# Nanobody designs against bacterial holo-[acyl-carrier-protein] synthase

Target, bacterial holo-[acyl-carrier-protein] synthase: MIEGIGIDIVEVERFKGAIERRGEGFLKRLFTDREILYARGKRRPEVHLAARFAAKVCVIKAFGSPLRFREVEILNEASGRPVVFAKALDKDFRISISITHDGGLAVAEALIERL

Starting nanobody, numbered sequentially along the chain: QVQLVESGGGSVQAGGSLRLSCAASGNVNIVMTMGWFRQAPGKEREGVAALGTPLGDDYYADSVKGRFTVSLDNAKNTVYLQMNSLKPEDTALYYCAAARSSLGYALLLPENVDYWGQGTQVTVSA

Predicted complex (target, then binder):
């Protein structure tokens, strides 16, 4: 049964500007250390972080109950496939996400199903 | 359900200042943008200022740039509108607005608003 769906769009340069203005402490309030480490290994870390931000927003909107940004962790399998970790949801829900970026935008969607 | 409760409206002479407050309650974690609209008698409702709640970026209508400032108290889920150098043409009913979209600029358009407050009157006399 579908619990919820979320979609969101983030402008990468807007996101980059906000992180630069507010600094490392703010970045760590949004992302886990693993997420930051993953993004920093990429040519354009801001694109990967903006995409994760959009995906986290989608999960939060789809679930509808209190979740903090760090409580939704988005990592990649070796295949490159995104995987969502959220302890509050892991036993009762299945979370599916899709992420794309192009033209200075990051777009994400999330579907949450009750098991 | 998100509820928005405005306060801080009133009367002031031209050149004065007012600060509006809007407290959000309910399922506030889905609110990604908050902001302010206004409607003067005989005119359409227009966007004034907007703020992305997670990122803190702000946007303003040209008519208020440099005079109005939007800000957020994350702990209280409260957005403020500081209104300085007020003019008689700023007289309007001011509405708090919230949206689930993280595109802060988009909140300046009323069709993108998901939740409205009841409005608070601001009157600026010459």
């Amino acid at each position: 049964m579908i619990e919820g769906i979320g979609i969101d769009i983030v402008e990468v340069e807007r996101f980059k500007g906000a992180i630069e203005r507010r600094g490392e402490g703010f970045l760590k309030r949004l992302f886990t250390d693993r997420e930051i480490l993953y993004a920093r290994g990429k040519r354009r870390p801001e694109v990967h972080l903006a995409a994760r931000f959009a995906a986290k927003v989608c999960v939060i909107k789809a679930f509808g109950s209190p979740l903090r940004f760090r409580e939704v962790e988005i990592l990649n399998e070796a295949s490159g496939r995104p995987v969502v970790f959220a302890k509050a949801l892991d036993k009762d829900f299945r979370i599916s996400i899709s992420i794309t970026h192009d033209g200075g935008l990051a777009v994400a969607e999330a579907l949450i199903e009750r098991l | 359900q998100v509820q928005l409760v405005e306060s801080g409206g009133g009367s002031v002479q031209a050149g004065g200042s007012l600060r509006l407050s809007c407290a959000a309650s309910g399922n506030v974690n889905i609110v990604m943008t908050m902001g302010w609209f206004r409607q003067a008698p005989g005119k359409e409702r227009e966007g004034v200022a907007a703020l992305g709640t997670p990122l803190g970026d702000d946007y303003y209508a040209d008519s208020v740039k440099g005079r109005f400032t939007v800000s957020l108290d994350n702990a209280k889920n409260t957005v403020y509108l500081q209104m300085n150098s007020l003019k008689p043409e700023d007289t309007a009913l001011y509405y708090c607005a919230a949206a689930r979209s993280s595109l802060g600029y988009a909140l300046l358009l009323p069709e993108n608003v998901d939740y409205w407050g009841q409005g608070t009157q601001v009157t600026v006399s010459a």

All structures and outcomes below are computed predictions, plausible but not verified by measurement.

## 1. L55T

L55T, in CDR2, is predicted to be severely damaging relative to its parent, the starting nanobody. Binder Leu55 rests against the target's helical residues Phe15, Ala18 and Phe53, and its backbone hydrogen-bonds to target Arg21. With threonine, the model finds no reliable binding arrangement. The shorter, more polar side chain probably cannot fill this hydrophobic patch, and the change is dropped.

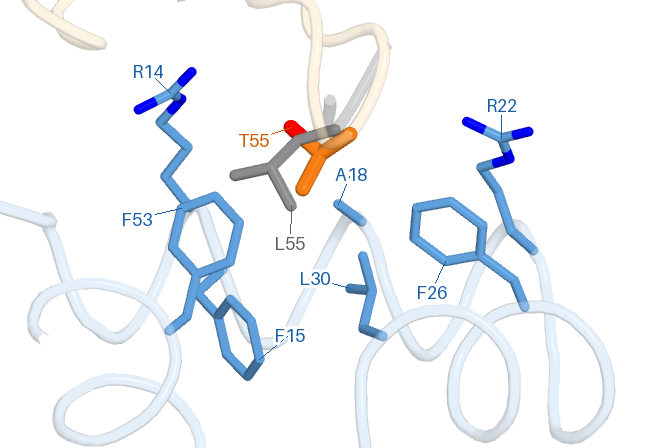
L55T laid onto the parent's pose, with the old side chain in gray, the new one in orange and target residues, including Phe15, Ala18 and Phe53, in blue. In every panel, a dashed line is a polar contact in that particular model; the discussion ignores those that don't recur across predictions.

## 2. M32F

M32F, in CDR1, scores above the parent. Binder Met32 touches only target Val57, whereas Phe32 also reaches Ile60 and Phe69. Nearby, binder Ile30 gains contact with target Lys61. The broad, rigid ring likely covers this nonpolar helical surface better than a flexible methionine does. This design becomes the parent.

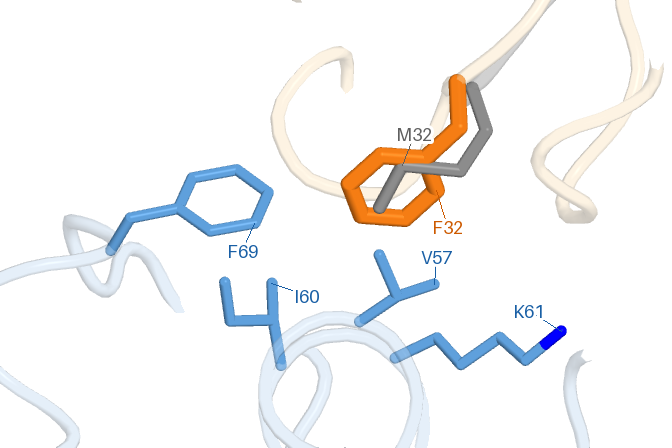
M32F beside target Val57, Ile60, Lys61 and Phe69.

## 3. N29S+S101G

N29S+S101G brings a large predicted loss and is discarded. In the parent, CDR1 Asn29 hydrogen-bonds to the backbone of target Ser65 and Leu67 and lies against Pro66, while CDR3 Ser101 hydrogen-bonds to target Lys61. The variant cannot be placed on the target with confidence. Serine shortens the reach of position 29, and glycine removes a hydroxyl and may loosen CDR3, but this design cannot separate their effects.

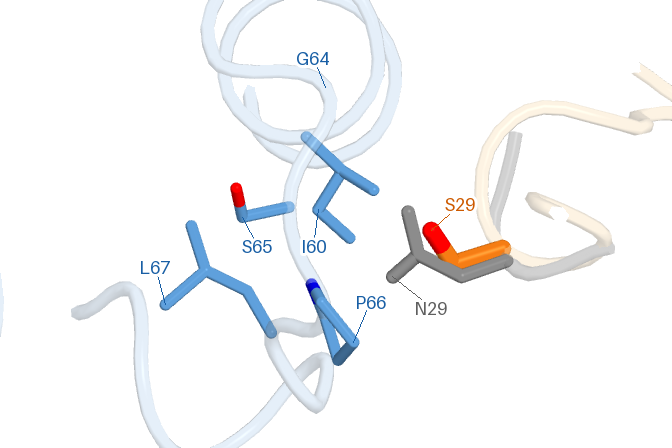
N29S laid onto the parent's pose near target Ser65, Pro66 and Leu67.

## 4. L55I+D57T

With L55I+D57T, both in CDR2, the nanobody is less likely to bind, by the model. Binder Ile55 preserves leucine's contacts with target Phe15, Ala18 and Phe53. Binder Thr57 still touches target Arg14 but lacks the salt bridge that Asp57 makes, and binder Ser102 loses its backbone bond to the same arginine. New contacts from binder Tyr59 and Leu103 do not compensate. The lost charge pair is a plausible cause, although isoleucine's branching may also matter. The parent is retained.

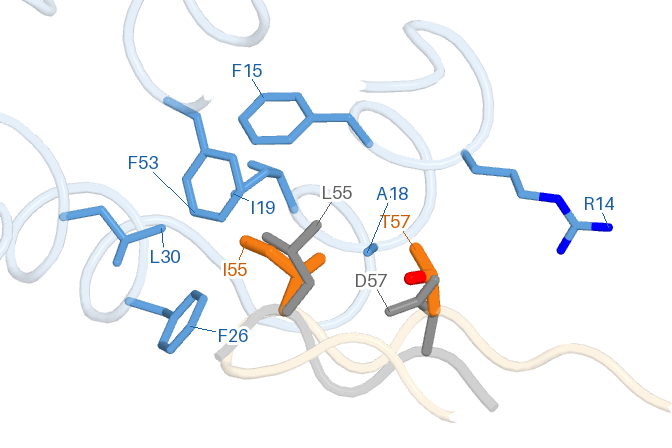
L55I+D57T with target Arg14, Phe15, Ala18 and Phe53.

## 5. L55I+R100G

L55I+R100G scores far below the parent and is not kept. Binder Leu55 normally occupies the hydrophobic patch, and the backbone of CDR3 Arg100 hydrogen-bonds to target Lys61. No convincing complex emerges for the variant. Since Ile55 retains its contacts in design 4, suspicion falls on Gly100, which could make the loop too flexible, though its effect is not isolated.

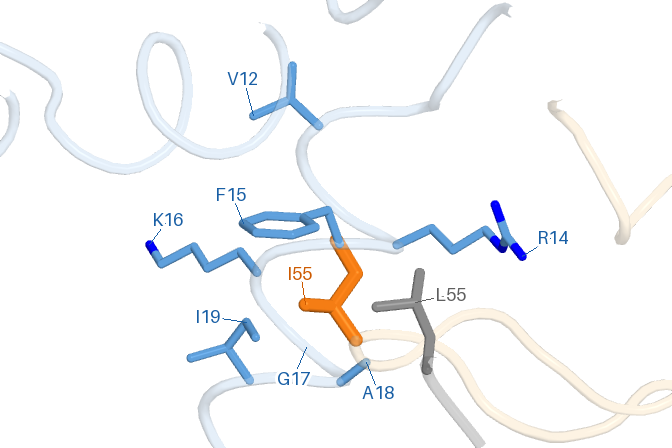
L55I superimposed on the parent's pose, with target Arg14, Phe15, Ala18 and Ile19.

## 6. S102F

The CDR3 change S102F is predicted to be highly damaging. Binder Ser102 hydrogen-bonds to Asp8, on a target strand, through side chain and backbone, and its backbone also bonds to target Arg14. Phenylalanine leaves the binding mode unresolved. It lacks the hydroxyl and is probably too bulky for this polar site, so serine stays.

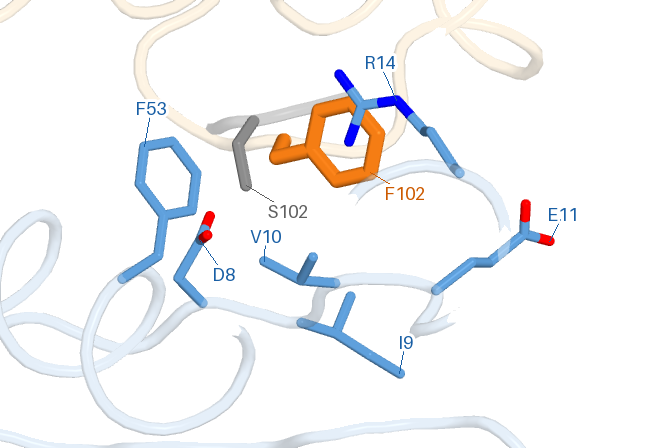
S102F laid onto the parent's pose beside target Asp8, Ile9 and Arg14.

## 7. F32E

F32E makes binding much less likely, by the model, and is dropped. The ring of binder Phe32 covers target Val57, Ile60 and Phe69, and with glutamate there the nanobody has no dependable placement. Burying a carboxylate among nonpolar side chains is likely costly, in keeping with the preference for phenylalanine over methionine.

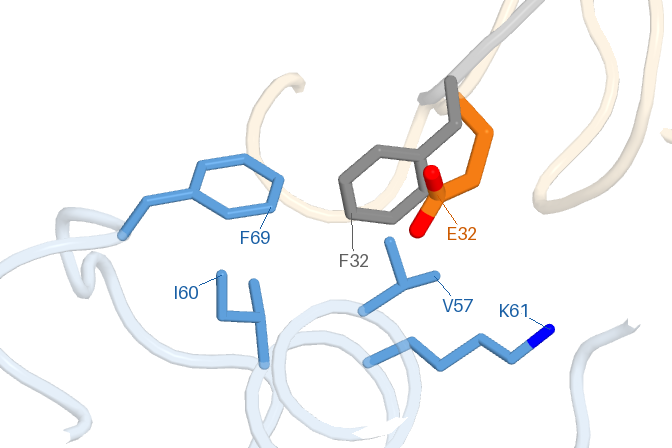
F32E overlaid on the parent's pose, with target Val57, Ile60, Lys61 and Phe69.

## 8. N29Q+L55F+D57T

N29Q+L55F+D57T falls far below the parent, which is retained. The changes affect binder Asn29 at the target's Ser65 loop, Leu55 in the hydrophobic patch and Asp57 in its salt bridge with target Arg14. The modelled complex is too uncertain to read new contacts from. A longer amide, a larger ring and a missing charge could each contribute.

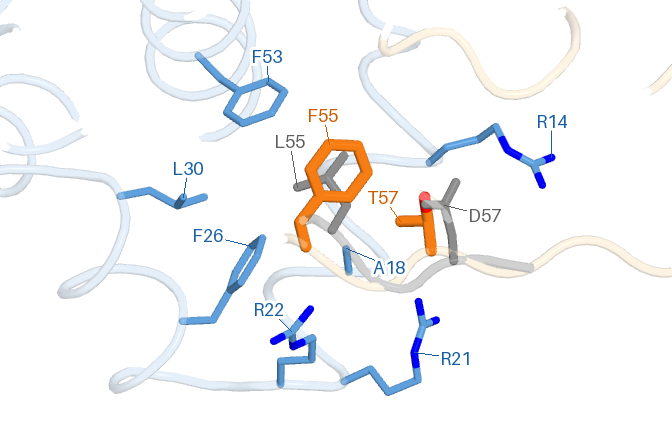
L55F+D57T among target Arg14, Ala18, Arg22, Phe26 and Phe53.

## 9. R100N+S101T+G104A

R100N+S101T+G104A, all in CDR3, gives a predicted loss. Binder Arg100 and Ser101 hydrogen-bond to target Lys61, whereas Asn100 and Thr101 only graze Lys61 and Asp8. Binder Ala104 gives up glycine's faint contact with target Arg14. That arginine also loses its salt bridge to binder Asp57 and its bond to the Ser102 backbone, although binder Phe32 and Tyr59 gain some packing. The changes together appear to shift the polar network beyond CDR3, and none is carried forward.

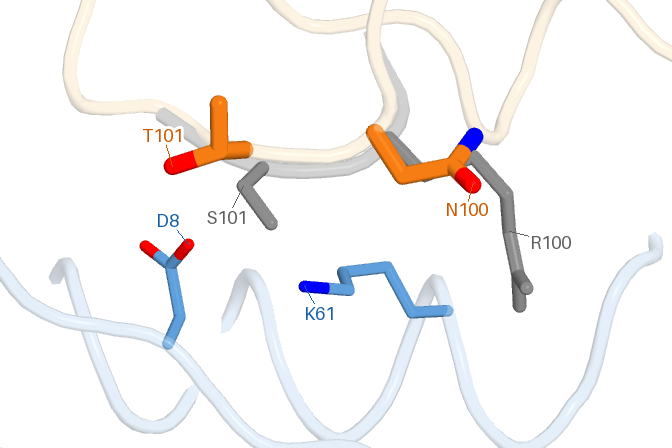
R100N+S101T next to target Asp8 and Lys61.

## 10. L103N+Y105R

L103N+Y105R, in CDR3, is predicted to be advantageous. Binder Tyr105 has no lasting contact with the target, but Arg105 forms a salt bridge with the target's strand residue Glu11, despite lying near the positive Arg14. Binder position 103 trades a backbone bond to target Arg14 for a light touch on Ile9, and binder Ser102 now meets target Val57. The new charge pair may explain the gain, but neither change is tested alone. Both pass into the new parent.

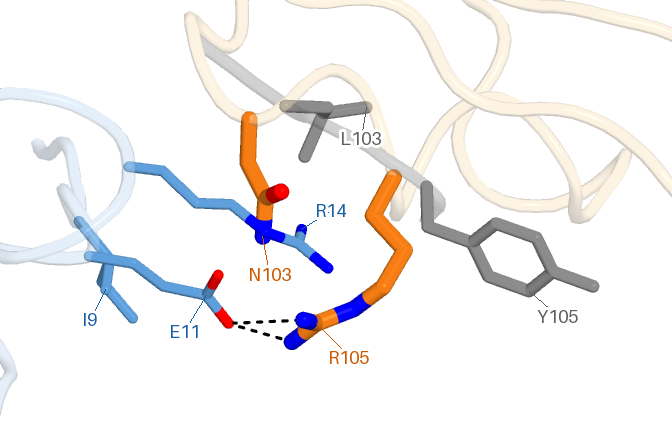
L103N+Y105R with target Ile9, Glu11 and Arg14.

## 11. S101K

S101K produces a large predicted loss and is rejected. In this parent, binder Ser101 only brushes target Asp8 and Lys61, yet with lysine the model cannot settle on a complex. A long cationic side chain may lack room here or be repelled by Lys61, outweighing any attraction to Asp8.

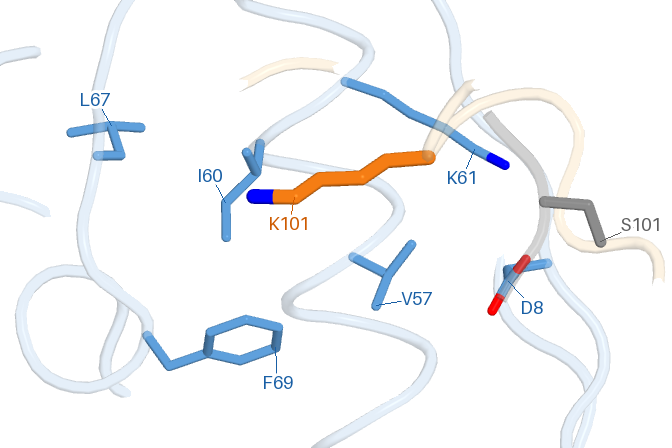
S101K laid onto the parent's pose near target Asp8, Val57, Ile60 and Lys61.

## 12. G104V

G104V scores above the parent and is carried forward. Binder Gly104 makes no persistent contact, whereas Val104 lies against target Arg14. The backbone of binder Asp58 also gains a hydrogen bond to Arg14, while binder Ser102 loses contact with target Val57. Valine may help hold the arginine in place or stiffen CDR3. Alanine makes no such contact in design 9, though it is shorter and accompanied by other changes.

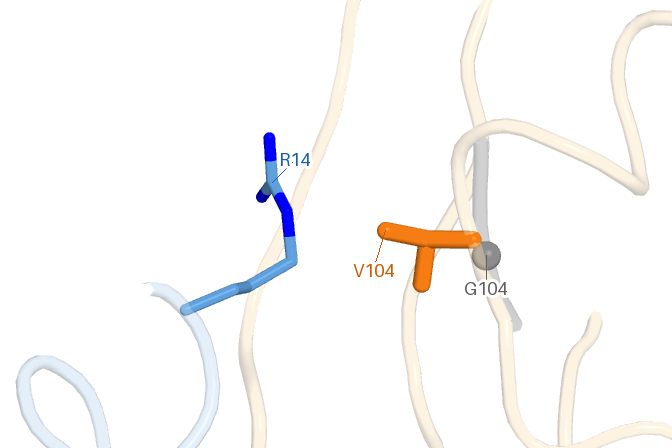
G104V beside target Arg14.

## 13. L55D

L55D is predicted to be strongly damaging. Binder Leu55 now contacts target Phe15, Ala18, Phe26 and Phe53, with a backbone bond to Arg22. Asp55 keeps only Ala18 and Phe26, and binder Arg100 loses part of its hold on target Lys61. As with threonine, a polar group seems poorly suited to this aromatic pocket. Leucine is retained.

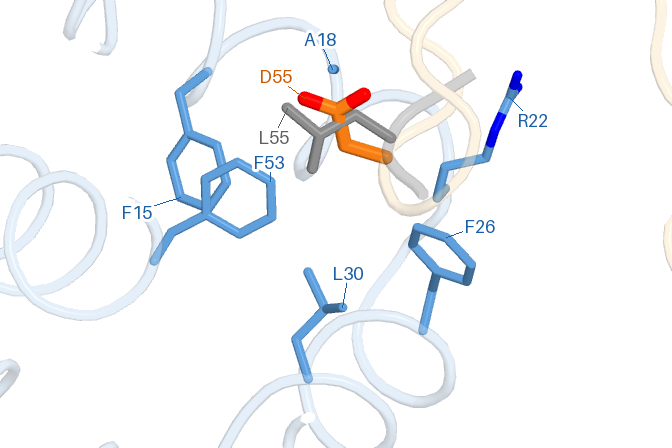
L55D among target Phe15, Ala18, Arg22, Phe26 and Phe53.

## 14. N29S

N29S alone is predicted to be tolerated, scoring about level with the parent, which stays in place. Binder Ser29 still touches target Pro66 but lacks asparagine's hydrogen bonds to the Ser65 and Leu67 backbone. Binder Pro54 also loses its backbone bond to target Arg22. These bonds therefore seem dispensable, which points to S101G as the likelier problem in design 3, although the parents differ.

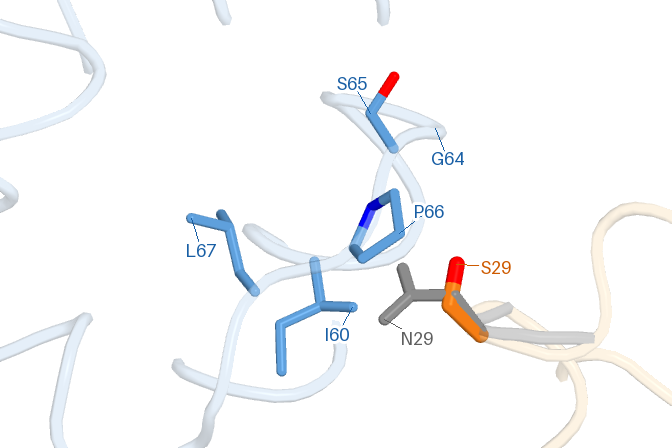
N29S alongside target Gly64, Ser65, Pro66 and Leu67.

## 15. D58T

D58T, in CDR2, yields neither a predicted gain nor a loss. Binder Asp58 and Thr58 each hydrogen-bond to target Arg14 through the backbone, which probably explains why exchanging the side chain matters little. The parent is unchanged.

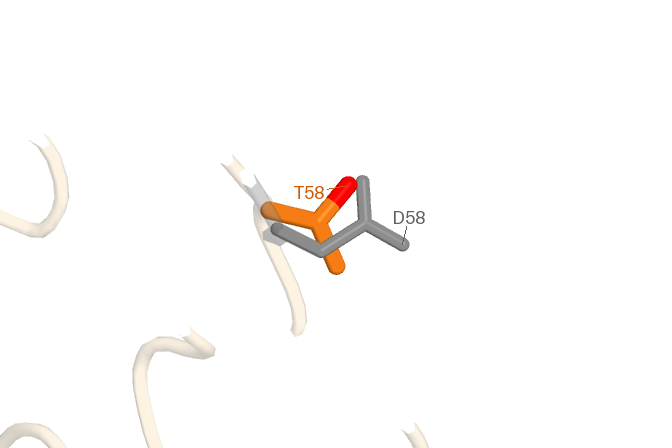
D58T, with no target residue near enough to be drawn.

## 16. L55E+R100D

L55E+R100D is far less likely to bind, by the model, and is discarded. In the parent, binder Leu55 fills the aromatic pocket, and Arg100 both lies against and hydrogen-bonds to target Lys61. The variant has no credible bound arrangement. A carboxylate at position 55 could suffice to explain this, as design 13 suggests, so the effect of reversing the charge at 100 remains unknown.

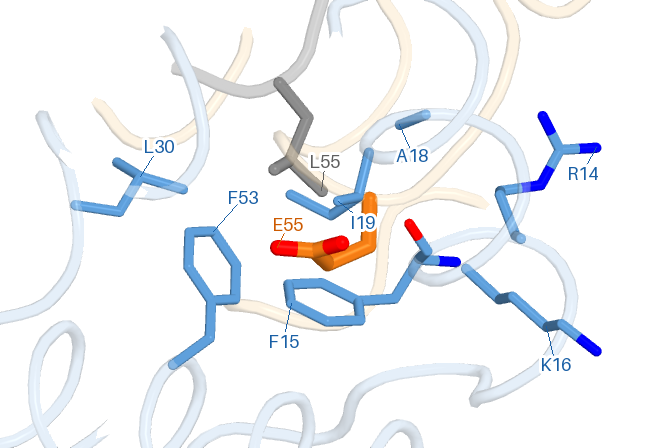
L55E superimposed on the parent's pose, with target Phe15, Ala18, Leu30 and Phe53.

## 17. L109V

L109V, in CDR3, scores about the same as the parent and is not adopted. Neither leucine nor valine at this binder position engages the target consistently, so a conservative shortening presumably leaves the interface undisturbed.

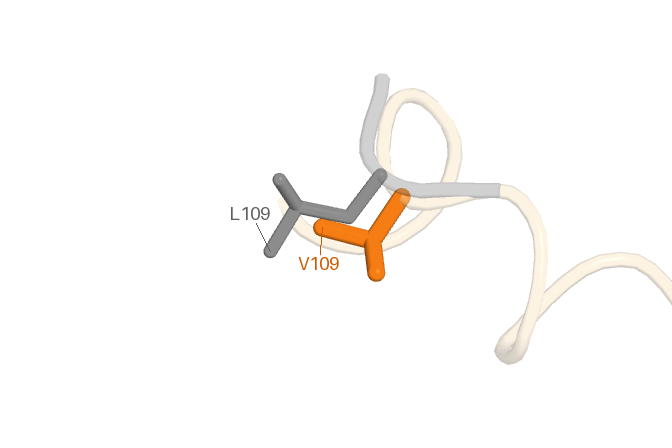
L109V, with no target residue close enough to appear.

## 18. P54V+G56R+A106L

P54V+G56R+A106L brings a predicted gain, and all three changes are kept. In CDR2, Val54 reproduces proline's contacts with target Phe53 and Phe69 and its backbone bond to Arg22. Binder Gly56 just reaches target Arg22, and Arg56 puts a like charge beside it, while binder Leu55 loses its backbone bond there. In CDR3, Leu106 skims target Ile9, where Ala106 has no regular contact. These contacts do not explain the gain, and no single change can be credited.

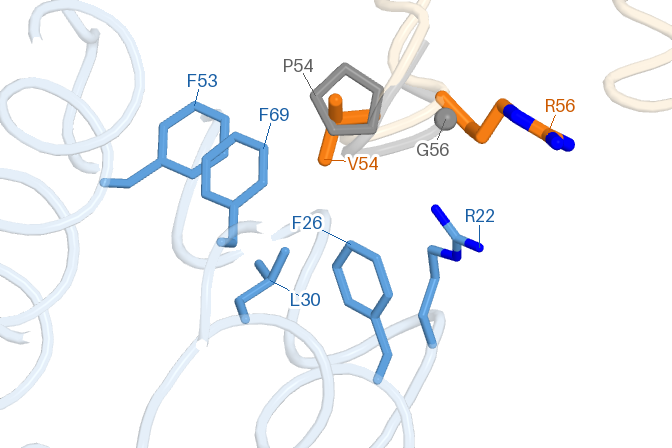
P54V+G56R with target Arg22, Phe26, Phe53 and Phe69.

## Final design

Design 18 is the best overall and scores far above the starting nanobody. It carries M32F+P54V+G56R+L103N+G104V+Y105R+A106L.

Final sequence: QVQLVESGGGSVQAGGSLRLSCAASGNVNIVFTMGWFRQAPGKEREGVAALGTVLRDDYYADSVKGRFTVSLDNAKNTVYLQMNSLKPEDTALYYCAAARSSNVRLLLLPENVDYWGQGTQVTVSA

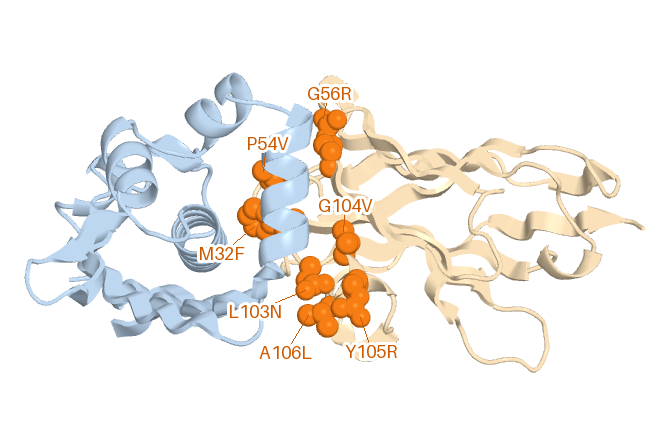
The whole final complex, with the target in pale blue, the binder in pale orange and side chains that differ from the start as orange spheres.

## What the target favors in a binder

The predictions favor hydrophobic side chains against the target's helices. Binder position 32 does best with phenylalanine over target Val57, Ile60 and Phe69, and position 55 with leucine among target Phe15, Ala18, Phe26 and Phe53. Proline or valine at binder position 54 touches both patches.

Around the target's strand and Arg14, the model favors matched polar groups: a small hydroxyl at binder 102 for target Asp8, an acid at binder 57 for target Arg14, and arginine at binder 105 for target Glu11. The evidence for the charge pairs comes only from combined changes. Valine at binder 104 is advantageous on its own, although its contact with Arg14 does not persist in the final complex. Near target Lys61, binder Arg100 and Ser101 are best retained, since every design that alters either scores lower, though Arg100 is never changed alone.

Binder positions 29, 58 and 109 tolerate the single changes tried. The predictions argue against polar or acidic residues at 55, an acid at 32, a bulky ring at 102, lysine at 101 and, less certainly, glycine at 100 or 101.